A surface rich in acidic side chains and glycine poses an awkward chemical problem: carboxylates are costly to strip of water, and glycines offer little but backbone to hold. Such was the site on the target, a peptidase C-terminal archaeal/bacterial domain-containing protein from Actinomadura. Nothing was assayed, and all structures and binding effects were computed predictions.

Target sequence: MPATNSAEYRTSADPEIFGIGVDAEYDYGPVPQPSPHGWFGACEHEITIRVAHPDQVAYPLLLEAWDSEPPTPKPLPDVEGTFLLNISSGSLGVNEGGGGFEPEVISVEPGKYYVRISGYGRDSGTSAEDGGERYLAQMWPTG

Starting minibinder, 68 residues: PYERFGLTAVEFAVRAMQFLREARRAGLLEEENQIPPGQLSPEERAAQKQRNTAAFVRYLEEQQRAAQ

Residues below are the binder's unless assigned to the target. The first helix laid Val10, Ala13, Val14 and Met17 across a patch around target Ile17 and Val31, while a loop and the second helix met the target's glycine-rich stretch from Glu96 to Pro103. Each design was made from, and compared with, the best so far, termed the reference.

## Design 1: Glu11 and Arg21

On changing glutamate 11 to leucine and arginine 21 to threonine, predicted binding strength shrank sharply. In the first helix, Glu11 had only grazed target Gln33, whereas Arg21 had paired with target Glu46 and hydrogen-bonded to the target's Gly29 backbone. Threonine lacks that reach and charge, a plausible cause, although the variant could not be placed reliably.

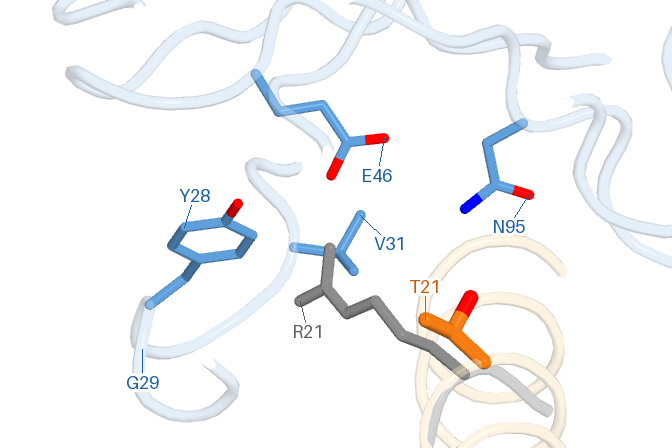
Arginine 21 (gray) to threonine (orange), overlaid on the reference pose, with target residues including Gly29 and Glu46 in blue. These views use one predicted model apiece and draw its polar contacts as dashes; only those that persist from model to model count as bonds in the text.

## Design 2: Glu22 and Pro37

The binder was altered from glutamate 22 to arginine and proline 37 to glycine, and its modelled grip loosened. Arg22 gained a salt bridge to target Asp27, but the loop traded proline's packing against target Glu96 and Gly100 through Glu102 for a backbone hydrogen bond. Lost packing and added flexibility probably outweighed the gains.

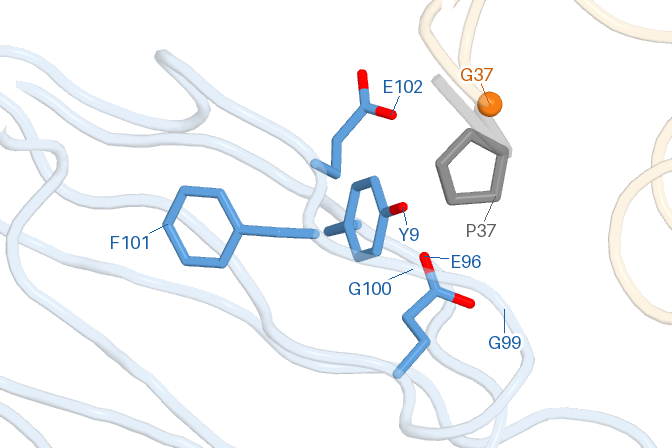
Proline 37 to glycine, beside target Glu96, Phe101 and Glu102.

## Design 3: Arg25

Changing arginine 25 to lysine left the predicted hold about as it was, and the replacement was not retained. Arginine had hydrogen-bonded from the first helix to the target backbone at Ala24 through Tyr26; lysine reached only target Ala24, suggesting that the other bonds mattered little.

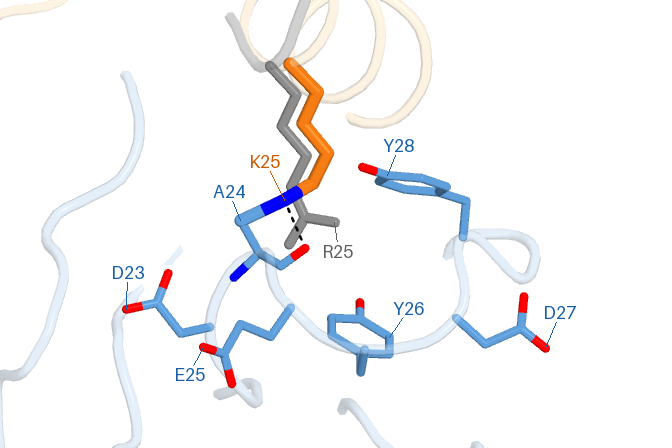
Arginine 25 to lysine, near target Ala24, Glu25 and Tyr26.

## Design 4: Leu20 and Arg45

With leucine 20 changed to glutamate and arginine 45 to valine, the design was predicted to rank far below the reference. No dependable pose emerged. Valine could not reproduce the second helix's salt bridge to target Glu96, and glutamate brought negative charge where leucine had skimmed target Gly97 and Gly98. Either could have hurt.

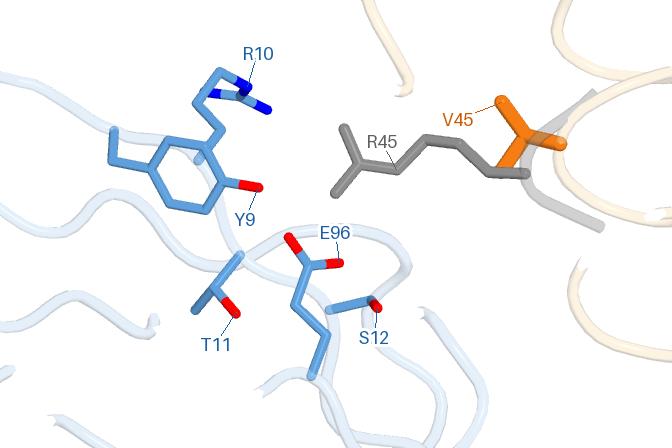
Arginine 45 to valine, overlaid on the reference pose near target Glu96.

## Design 5: Glu11 and Pro37

Computed binding dropped steeply on changing glutamate 11 to leucine and proline 37 to valine. Position 11 still only brushed target Gln33. Valine kept only target Glu102 among proline's partners, and Pro36 lost target Pro103, suggesting a poorly seated loop without excluding a cost from leucine.

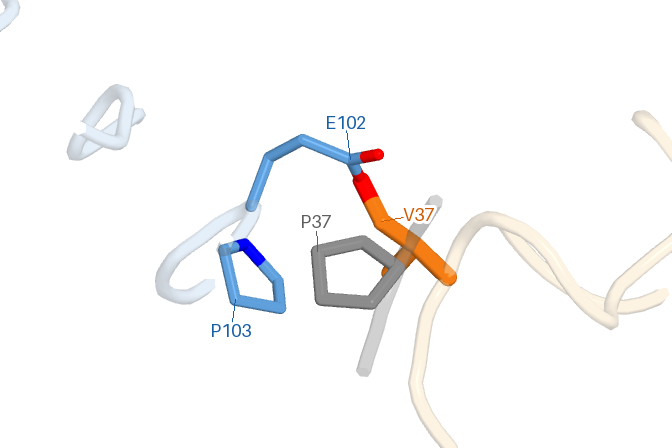
Proline 37 to valine near target Glu102 and Pro103, with the reference overlaid on the new pose.

## Design 6: Ala13 and Arg45

For the variant taking alanine 13 to phenylalanine and arginine 45 to aspartate, expected binding strength shrank greatly. Its placement was uncertain. Phenylalanine may have crowded target Pro15 and Ile17, where alanine's methyl had fitted, while aspartate would tend to repel target Glu96.

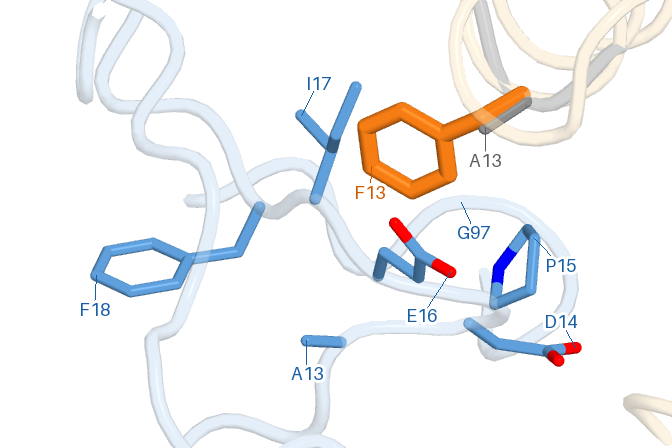
Alanine 13 to phenylalanine, overlaid on the reference pose near target Pro15 and Ile17.

## Design 7: Pro36

A single replacement, proline 36 to histidine, loosened the predicted grip. Both residues rested against target Pro103, so contacts did not explain the loss; proline's rigid ring may have helped shape the loop.

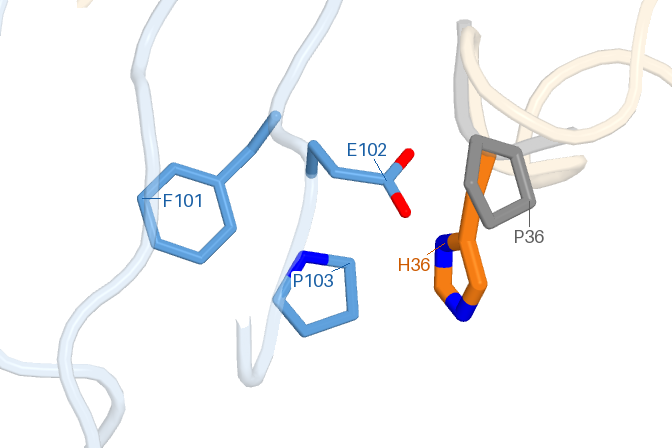
Proline 36 to histidine, beside target Glu102 and Pro103.

## Design 8: Pro37 and Arg45

Changing proline 37 to methionine and arginine 45 to glycine left the modelled hold far looser. The binder shifted: Met37 met target Ser12, and the salt bridges to target Glu96 and Glu46 disappeared, as did Gly38's hydrogen bond to target Glu102. Removing two anchors together apparently disturbed even the first helix's contacts.

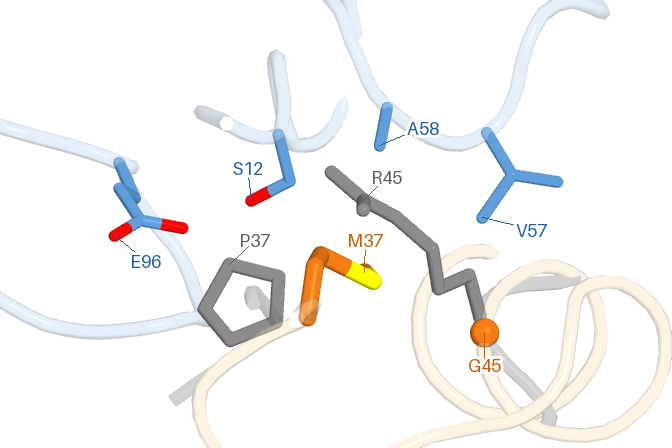
Proline 37 to methionine and arginine 45 to glycine near target Ser12, Val57 and Glu96, with the reference overlaid on the new pose.

## Design 9: Arg21 and Lys49

With arginine 21 changed to serine and lysine 49 to aspartate, the design was expected to rank below the reference. Serine made no lasting contact, forfeiting the bridge to target Glu46. On the second helix, aspartate set a like charge beside target Asp14, where lysine had packed. Both replacements plausibly worsened the charge match.

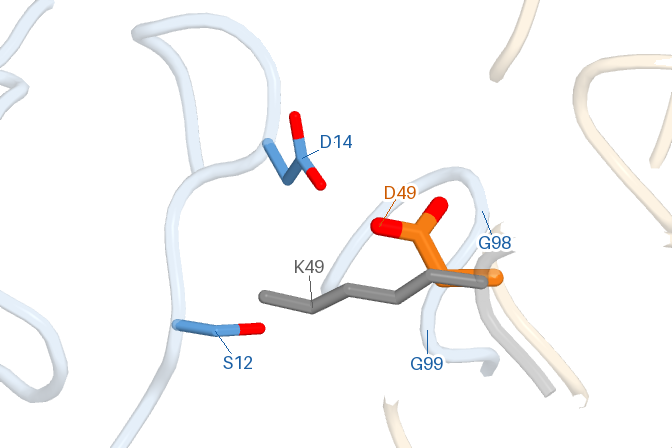
Lysine 49 to aspartate, near target Asp14, Gly98 and Gly99.

## Design 10: Ala9 and Glu30

Predicted binding rose on changing alanine 9 to valine and glutamate 30 to serine, and this design became the reference. On the first helix, valine added target Pro15 to alanine's contact with target Glu16. Loop position 30 made no stable contact either way, but losing its charge may have eased repulsion from the acidic target. Neither replacement could be credited alone.

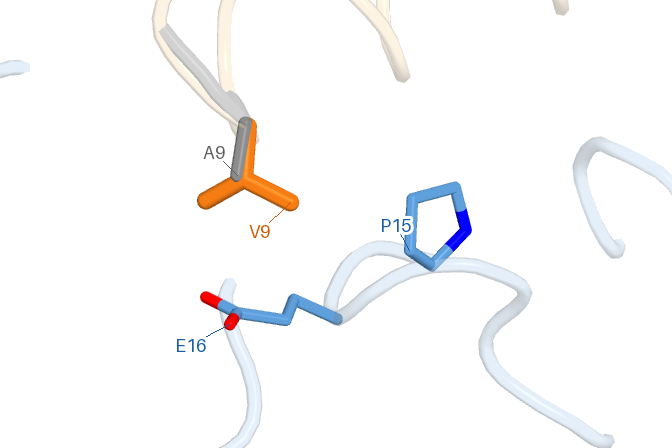
Alanine 9 to valine, beside target Pro15 and Glu16.

## Design 11: Val9 and Met17

For the variant taking valine 9 to alanine and methionine 17 to lysine, computed binding strength shrank. Alanine relinquished target Pro15. Lysine gained a salt bridge to target Glu46 but lost methionine's contact with target Phe18; burying a charge near target Ile17 and Val31 may have cost more than the bridge returned.

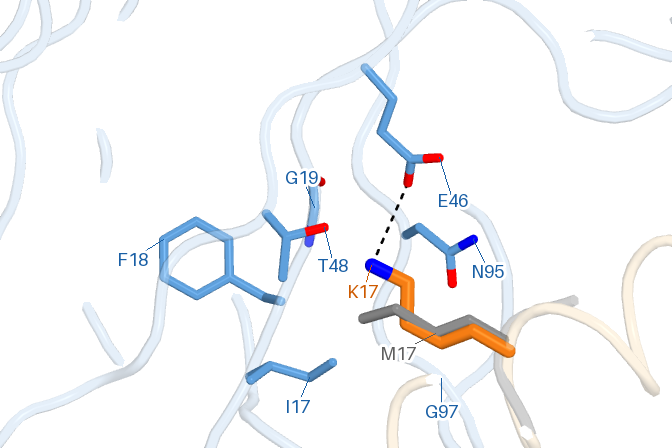
Methionine 17 to lysine, among target Ile17, Phe18 and Glu46.

## Design 12: Val9 and Gln18

The binder was altered from valine 9 to serine and glutamine 18 to tyrosine, with its predicted grip essentially unchanged. Serine exchanged packing for a hydrogen bond to target Glu16. Tyrosine gave up glutamine's bond to the target's Val31 backbone, bonded to target Asp27 and lay along target Gly29 through Val31. These exchanges may have balanced; neither was kept.

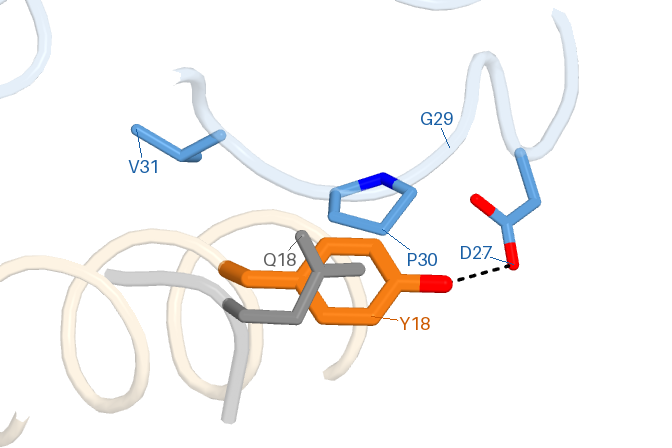
Glutamine 18 to tyrosine, near target Asp27, Pro30 and Val31.

## Design 13: Ala16

Changing alanine 16 to methionine left the modelled hold tighter, giving a new reference. Alanine had made no persistent contact, whereas methionine reached from the first helix to target Gly98, and Val10 also picked up target Pro34. A long, flexible, nonpolar side chain probably suited the backbone that glycine leaves exposed.

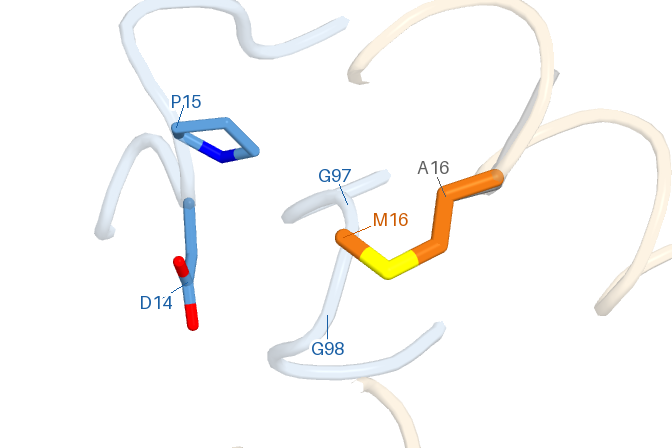
Alanine 16 to methionine, near target Gly97 and Gly98.

## Design 14: Val9 and Gly38

With valine 9 changed to alanine and glycine 38 to serine, the design was predicted to rank alongside the reference, which stood. Alanine lost target Pro15, while serine kept the loop's backbone hydrogen bond to target Glu102 and added another through its hydroxyl. Either the effects cancelled or both were small.

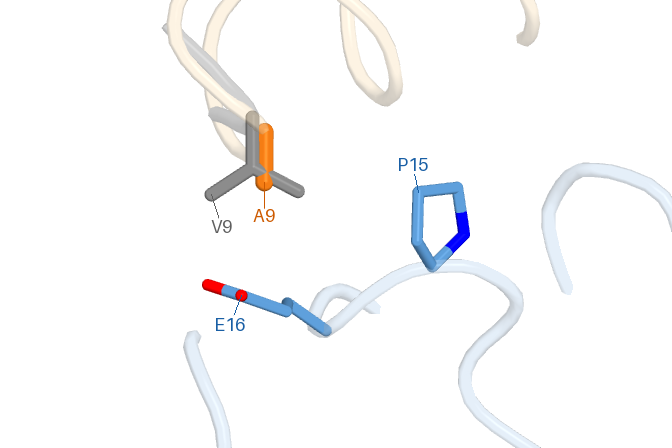
Valine 9 to alanine, beside target Pro15 and Glu16.

## Design 15: Val10 and Ala13

Expected binding dropped sharply on changing valine 10 to proline and alanine 13 to methionine. Valine had packed against target Ile17, Gln33, Pro34 and Arg50; proline met only target Glu16 and may have distorted the first helix. Methionine kept alanine's partners and added target Asp14, but its bulk possibly hindered close seating.

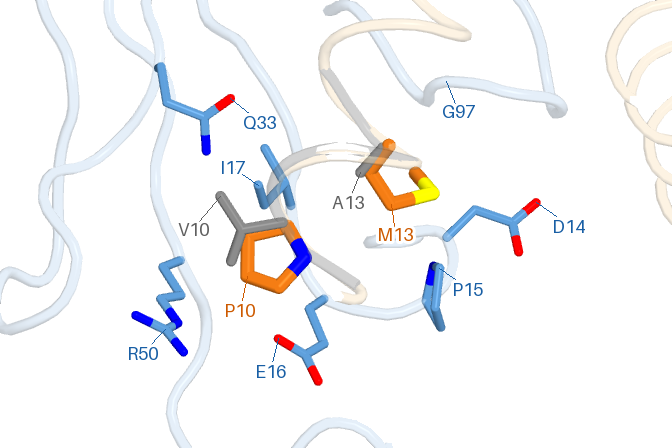
Valine 10 to proline and alanine 13 to methionine, near target Pro15, Ile17 and Arg50.

## Design 16: Glu11 and Arg25

For the variant taking glutamate 11 to isoleucine and arginine 25 to leucine, predicted binding strength persisted, and the reference was retained. Position 11 still only grazed target Gln33. Leucine lay against target Glu25 through Asp27, which arginine had scarcely reached in this reference, suggesting that both positions were peripheral.

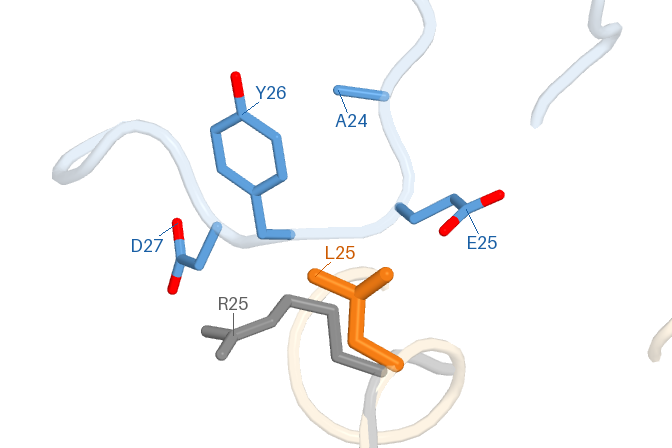
Arginine 25 to leucine, beside target Glu25, Tyr26 and Asp27.

## The resulting interface

Design 13 was the best overall and was predicted to bind far better than the start, with a confidently modelled interface. It carried alanine 9 to valine, alanine 16 to methionine and glutamate 30 to serine.

Final sequence: PYERFGLTVVEFAVRMMQFLREARRAGLLSEENQIPPGQLSPEERAAQKQRNTAAFVRYLEEQQRAAQ

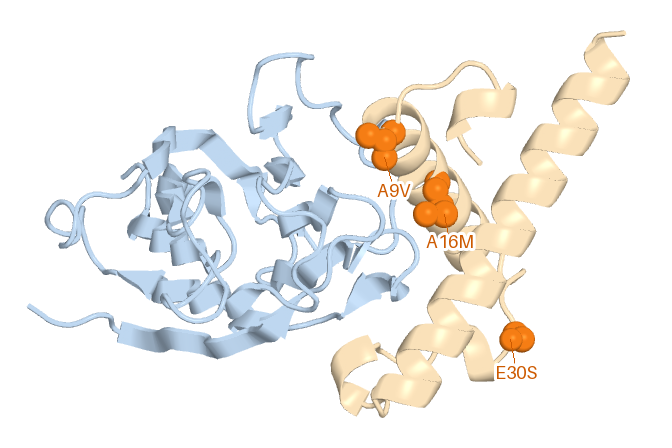
The final complex, with the target pale blue, the binder pale orange and the replaced side chains as orange spheres.

The predictions favored a nonpolar face on the first helix: Val10, Val14, Met17 and a small Ala13 over the patch around target Ile17 and Val31, with Met16 reaching target Gly98. Around it they favored positive side chains, with Arg21, Arg45 and Lys49 facing target Glu46, Glu96 and Asp14, respectively, and a loop presenting Pro36 and Pro37. Positions 9, 18, 25 and 38 appeared more permissive. Although most evidence came from paired replacements, the predictions argued against removing the loop prolines or the salt-bridging arginines, placing acids beside target carboxylates, or introducing proline at position 10, bulk at 13 or charge at 17.